# Binder mutations against a Micromonospora anti-sigma factor antagonist

The target is an anti-sigma factor antagonist from Micromonospora.

Target sequence: MTQGEDDRFHVRLRVADDVAELRAVGEIDIATVGAFRAALWAAPARPVLRLDLSGVQVLSAAGVRALVAAHLRVRARGGELVVVDPDPVVARVLRATGLHRIIAVRHGDAPVEVTYRPLAACA

Starting binder sequence: SLGGFSAQEVRFFRSLLDRLSELGKEAKRKGMSEEEQRKAIRKLAARVLKDTGLAVFDFFTEEETYLFLQFFINKS

Backbone model:
Amino acid sequence: MTQGEDDRFHVRLRVADDVAELRAVGEIDIATVGAFRAALWAAPARPVLRLDLSGVQVLSAAGVRALVAAHLRVRARGGELVVVDPDPVVARVLRATGLHRIIAVRHGDAPVEVTYRPLAACA
Amino acid sequence: SLGGFSAQEVRFFRSLLDRLSELGKEAKRKGMSEEEQRKAIRKLAARVLKDTGLAVFDFFTEEETYLFLQFFINKS
Repeated sequence: MTQGEDDRFHVRLRVADDVAELRAVGEIDIATVGAFRAALWAAPARPVLRLDLSGVQVLSAAGVRALVAAHLRVRARGGELVVVDPDPVVARVLRATGLHRIIAVRHGDAPVEVTYRPLAACA
Repeated sequence: SLGGFSAQEVRFFRSLLDRLSELGKEAKRKGMSEEEQRKAIRKLAARVLKDTGLAVFDFFTEEETYLFLQFFINKS
């Protein structure tokens, strides 16, 4: 499960004071779910764990299990897991299973440019 | 189809979530002890298996299912 499977799935982590953001890309199935799960466990605790699934085209039952387990762990720590921009296929999975009722889902583009970008501290 | 999900798996998650939601309401209303909640979880698992043909504890450990119930108790 090394180089060839890295082409099928990868994840990036960004960490800020109030949010940890994971961006997942590719297919999450039995062959790749280990990497997905590891990333979810490695994310540092923050009030919000943002999970960007916009690049994910396949979310199998194994992936949903990992997602639910992560949700429960984050909630137990007082945080919130938020799924961001799921692909239409993934969104249908979340709705069909009923998970959209327990896991926060958000739609909309992440800002490309921060509206709070300091122009010399508003000078 | 739903990209790697069977119709059976969809029914499983819906049955599990619906039953955990109802058990959470009951557990909070009755002030159920942890022992009573764990016993109810095993009963719930048997009903989900009967309804769907899939075993709850093949997907989630008993401990994970207990945490799942805690989520619903706190939500209700």

Every structure and every change in binding described here is computed rather than measured.

## Phe59→Gln

What happens when the binder's loop residue Phe59 becomes glutamine? Predicted binding is far weaker, so the starting design remains the incumbent, the best design so far.

Phe59 makes a backbone hydrogen bond to the target's Arg65. Glutamine has the same backbone atoms, yet this candidate cannot be placed reliably on the target. The ring may help hold the loop in a shape that allows the bond.

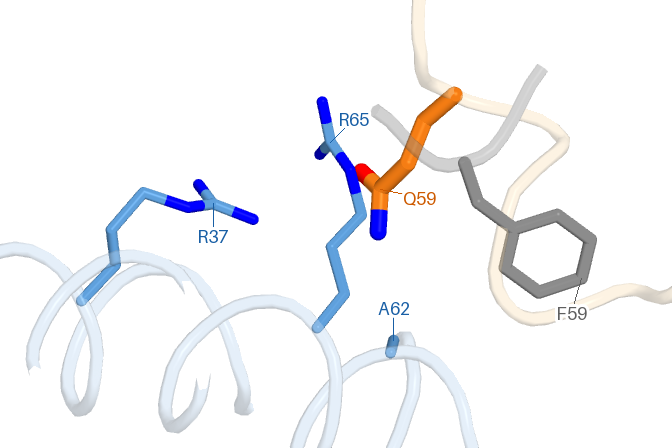
Phe59→Gln laid onto the incumbent's pose, with the old side chain in gray, the new one in orange and target residues Arg37, Ala62 and Arg65 in blue. Only one of the repeated predictions is pictured each time, with dashes for its possible hydrogen bonds; a bond that most other predictions lack is treated as absent in the text.

## Glu9→Ile

How does isoleucine fare in place of Glu9, in the binder's first helix? Computed binding goes down sharply, and Glu9 stays.

The glutamate only grazes the target's Ala61, and the candidate has no dependable binding position. So light a contact does not explain so large a loss.

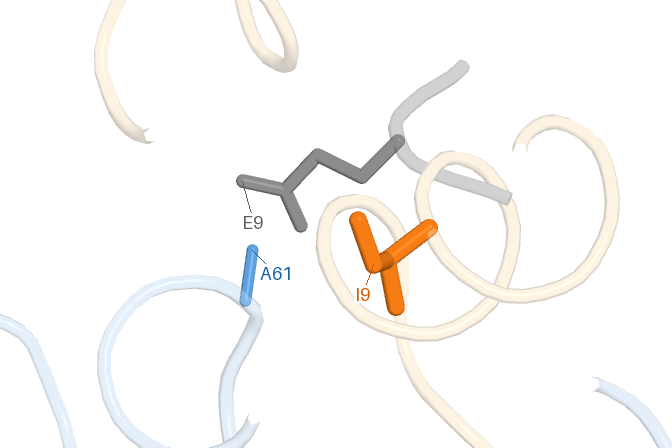
Glu9→Ile beside the target's Ala61.

## Leu17→Gln

What does glutamine do at Leu17, further along the same helix? It is predicted to impair binding severely, and the incumbent stands.

Leu17 rests against the target's Gly98 and Leu99. Glutamine is similar in size, but its amide needs hydrogen-bond partners that a greasy patch is unlikely to offer. That reason is an inference, since the candidate's placement is uncertain.

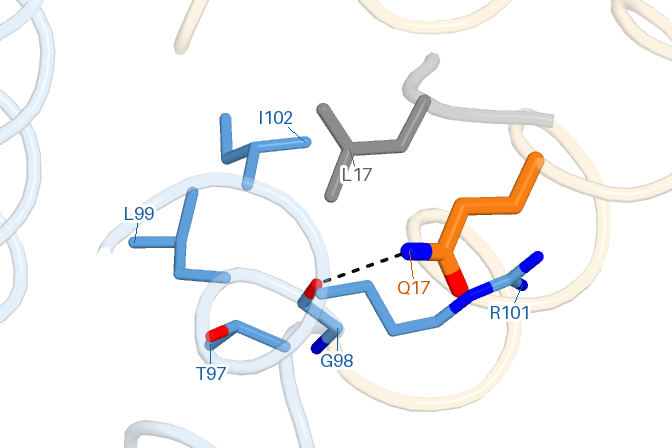
Leu17→Gln with target residues Thr97, Gly98, Leu99, Arg101 and Ile102.

## Val10→Leu

Does it matter if Val10, also in the first helix, grows to leucine? Predicted binding is about the same, and the mutation is not carried forward.

Both side chains lie against the target's Ala96, so the site appears to accept either. Elsewhere, the binder's Leu17 picks up a contact with the target's Ile102, without evident benefit.

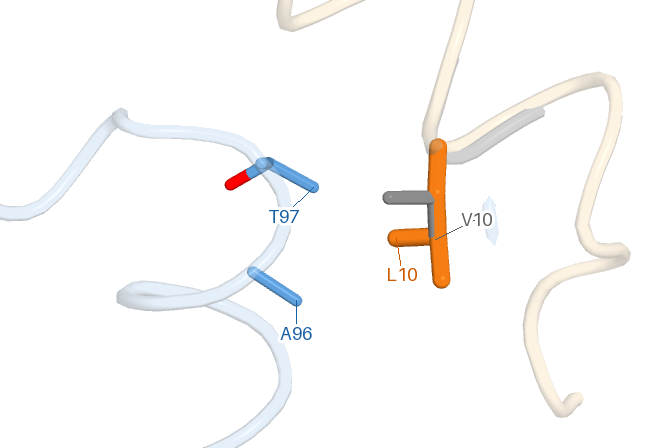
Val10→Leu next to the target's Ala96 and Thr97.

## Phe71→Trp

What follows when Phe71, in the binder's third helix, becomes tryptophan? Computed binding goes down, and the candidate is set aside.

Phe71 sits against the target's His71, Arg75 and Ile102. With tryptophan, no trustworthy arrangement of the two proteins emerges. Its double ring may be too bulky for the space among these residues.

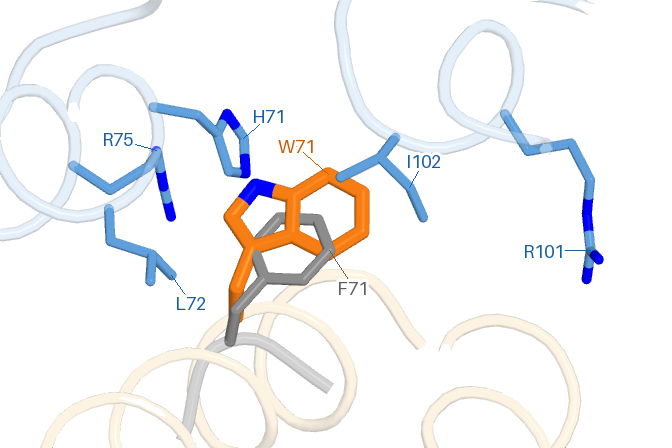
Phe71→Trp among target residues His71, Leu72, Arg75, Arg101 and Ile102.

## Phe68→Arg

How does the binder respond to arginine in place of Phe68, in the third helix? Predicted binding is much weaker, leaving the incumbent unchanged.

Phe68 covers a hydrophobic patch made of the target's Val68, Leu72 and Ile102. The arginine's contacts cannot be assigned with confidence, but burying a charge on this patch would probably cost it contact with water and return little.

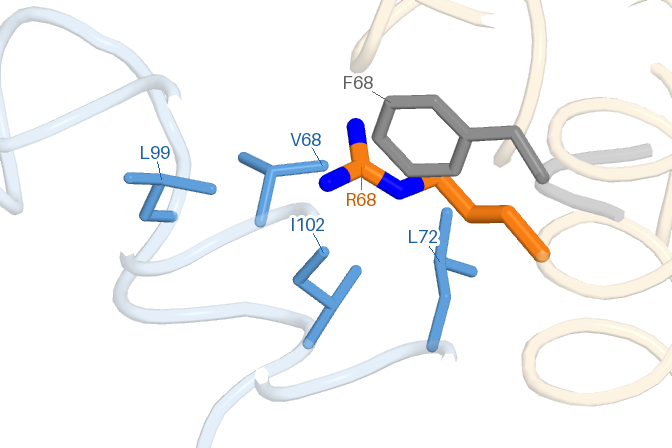
Phe68→Arg facing the target's Val68, Leu72, Leu99 and Ile102.

## Phe60→Glu

What is the effect of glutamate at the binder's loop residue Phe60? The mutation is predicted to impair binding greatly and is dropped.

The ring of Phe60 lies against the target's Arg65 and Val68. Glutamate could in principle pair with that arginine, but the candidate finds no convincing position. A possible salt bridge seems a poor substitute for the ring's broad nonpolar surface.

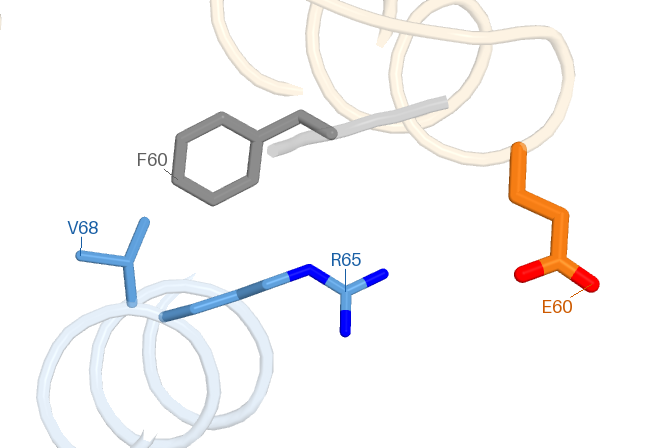
Phe60→Glu laid onto the incumbent's pose, near the target's Arg65 and Val68.

## Phe60→Arg

And if the binder's Phe60 becomes arginine? Computed binding falls steeply, so phenylalanine is retained.

The ring's contacts with the target's Arg65 and Val68 give way to an uncertain placement. Repulsion from Arg65 may contribute, but because both charges fare badly here, loss of the ring is the simpler explanation.

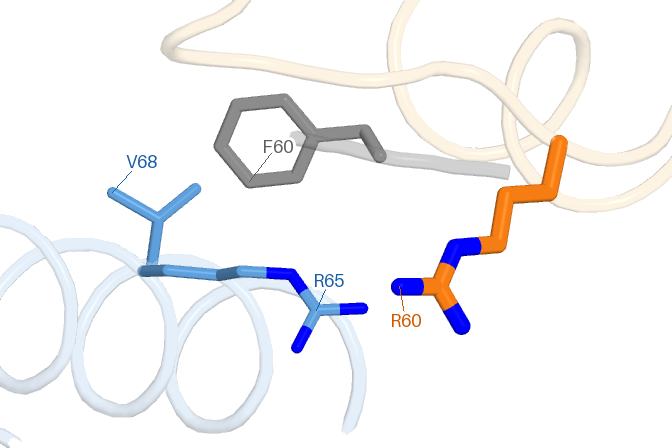
Phe60→Arg superimposed on the incumbent's pose, with target residues Arg65 and Val68.

## Arg14→Ile

What comes of exchanging Arg14, in the binder's first helix, for isoleucine? Predicted binding is far weaker, and Arg14 stays.

The arginine donates a hydrogen bond to the backbone of the target's Ala96 and leans on both Ala96 and Thr97. Isoleucine's short hydrocarbon side chain cannot make that bond, which may be why the candidate has no well-defined place on the target.

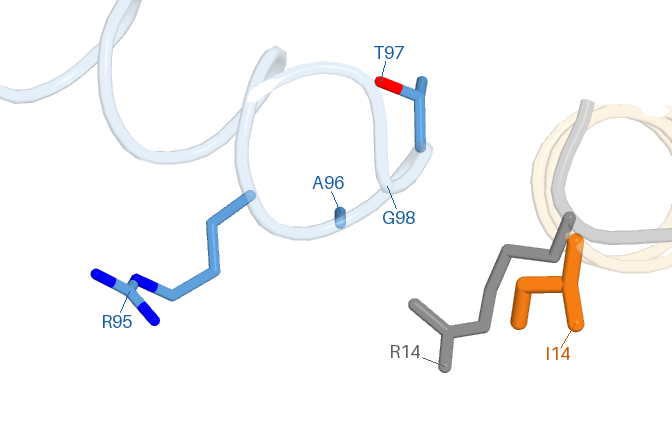
Arg14→Ile laid onto the incumbent's pose, beside the target's Arg95, Ala96, Thr97 and Gly98.

## Phe68→Ile

How does isoleucine fare in place of the binder's Phe68? Predicted binding is stronger, and this candidate becomes the incumbent.

Ile68 keeps the contacts with the target's Val68 and Leu72 but gives up the one with Ile102. Elsewhere, the binder's Ser21 gains a hydrogen bond to the target's Arg101, and the binder's Glu64 meets the target's Leu72. A smaller side chain that is still hydrophobic may let the surrounding helices settle closer.

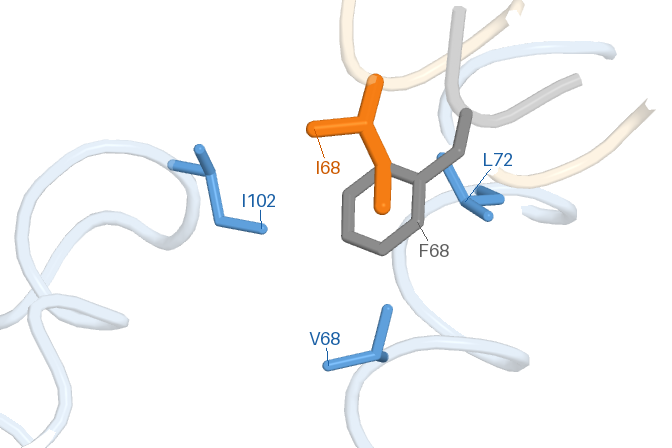
Phe68→Ile with the target's Val68, Leu72 and Ile102.

## Phe71→Ile

With Ile68 in place, what does isoleucine do at the binder's Phe71? Computed binding goes up by a large margin, and the new incumbent carries Phe68→Ile + Phe71→Ile.

Both the old ring and the isoleucine touch the target's Arg75 and Ile102, so the contacts alone do not explain the gain. Taken with the tryptophan result, it suggests that a compact hydrophobic side chain fits here more easily than an aromatic one.

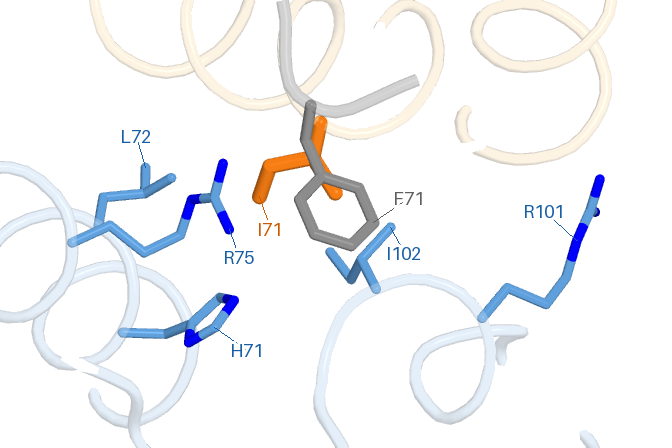
Phe71→Ile amid the target's His71, Leu72, Arg75, Arg101 and Ile102.

## Phe60→Val

What happens when the binder's Phe60 becomes valine? This mutation is predicted to impair binding severely, and the incumbent holds.

Where the ring meets the target's Arg65 and Val68, valine makes no lasting contact. The binder's Ile68 also loses touch with the target's Val68. Being nonpolar is apparently not enough at position 60: valine, glutamate and arginine all lack the ring's broad hydrophobic face.

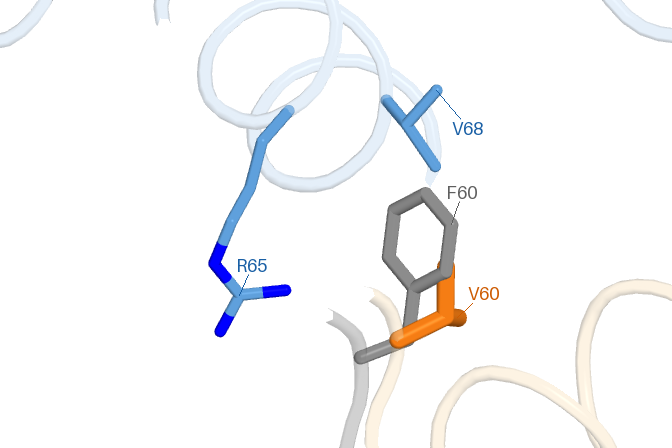
Phe60→Val near target residues Arg65 and Val68.

## Phe59→Leu

What does leucine do in place of the binder's Phe59? Predicted binding is weaker, so Phe59 is kept.

The backbone hydrogen bond to the target's Arg65 dwindles to a glancing contact, and the binder's Ile68 again parts from the target's Val68. As with glutamine, the result suggests that the ring helps position the loop. A side chain can matter even when the backbone makes the bond.

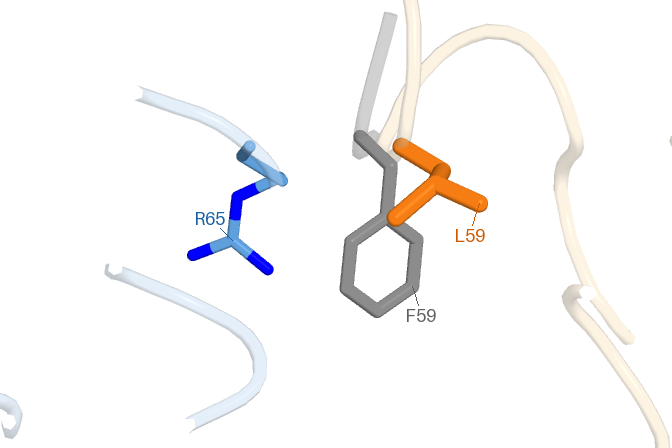
Phe59→Leu beside the target's Arg65.

## Ile68→Tyr

How does the binder respond when Ile68 becomes tyrosine? Computed binding drops a long way, and isoleucine stays.

Ile68 rests on the target's Val68 and Leu72, whereas the tyrosine candidate cannot be positioned with any certainty. Tyrosine restores the bulk of phenylalanine and adds a polar hydroxyl, both probably unwelcome on this nonpolar patch.

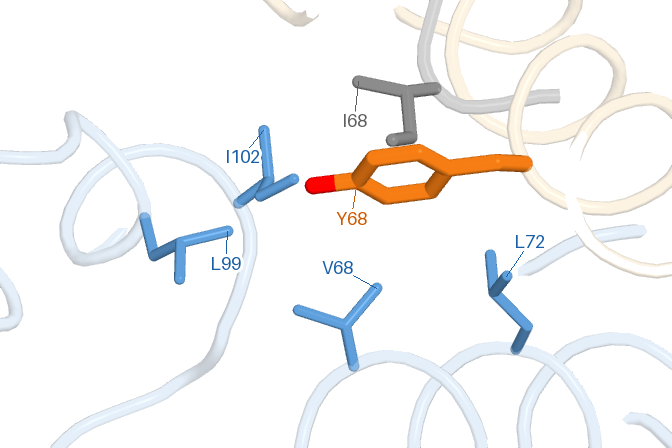
Ile68→Tyr facing target residues Val68, Leu72, Leu99 and Ile102.

## Phe5→Tyr

What is the effect of tyrosine at the binder's loop residue Phe5? Predicted binding is much weaker, and the mutation is discarded.

In the incumbent, Phe5 nestles among the target's Leu59, Ser60, Ala61, Val64, Val93 and Thr97. Tyrosine loses Leu59, keeps the rest and adds a hydrogen bond to the backbone of Ser60. The new bond may not repay the cost of fitting a longer, more polar side chain into a snug site.

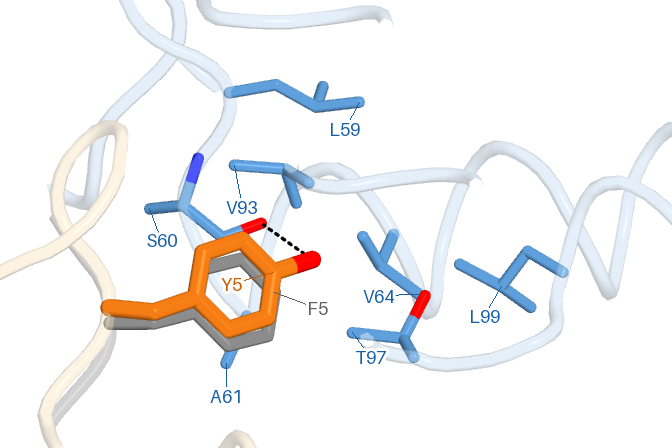
Phe5→Tyr among the target's Leu59, Ser60, Ala61, Val64, Val93, Thr97 and Leu99.

## Phe5→Leu

And if the binder's Phe5 becomes leucine? The mutation is predicted to improve binding, and the candidate takes over as incumbent.

Leu5 keeps contact with the target's Ser60, Val64 and Val93 while letting go of Leu59, Ala61 and Thr97. Together with the tyrosine result, this suggests a tight, largely nonpolar site where an easy fit matters more than touching many residues.

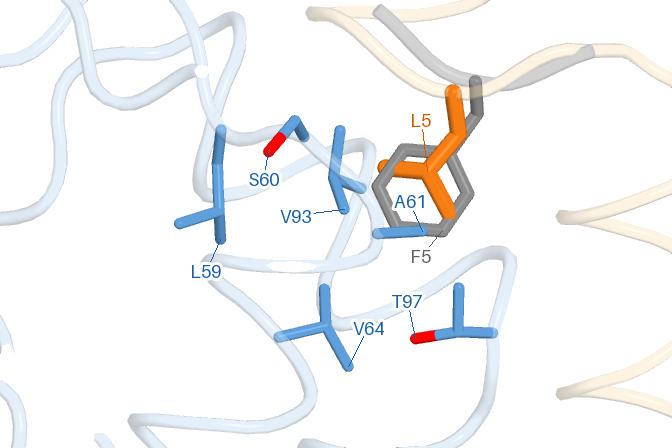
Phe5→Leu with target residues Leu59, Ser60, Ala61, Val64, Val93 and Thr97.

## Phe5→Leu + Phe68→Ile + Phe71→Ile

The best design in the series carries these three mutations. Its interface is modelled with confidence, and its predicted binding is far stronger than that of the starting design.

Final binder sequence: SLGGLSAQEVRFFRSLLDRLSELGKEAKRKGMSEEEQRKAIRKLAARVLKDTGLAVFDFFTEEETYLILQIFINKS

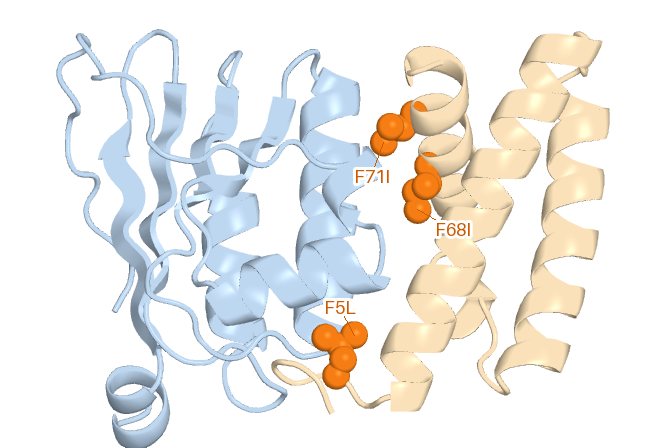
The whole final complex, with the target in pale blue, the binder in pale orange and the binder's changed side chains, Leu5, Ile68 and Ile71, as orange spheres.

## What this target wants from a binder

The predictions favor medium-sized aliphatic side chains at three binder positions: Leu5 against the target's Val64 and Val93, Ile68 against its Val68, Leu72 and Ile102, and Ile71 against its Arg75 and Ile102. Near the target's Arg65, however, they favor phenylalanine at binder positions 59 and 60 over every replacement tried.

In the binder's first helix, they favor hydrophobic Leu17, hydrogen-bonding Arg14 and, for unclear reasons, Glu9, while position 10 takes valine or leucine. The final model also has the binder's Phe13 against the target's Val64, its Asp18, Ser21 and Lys75 making polar contacts with the target's Arg101, and its Glu64 forming a salt bridge with the target's Arg65, though no candidate tests these positions.

The predictions argue against charge at binder positions 60 and 68, glutamine at 17 and 59, a short side chain at 60, and aromatic bulk at 5, 68 and 71.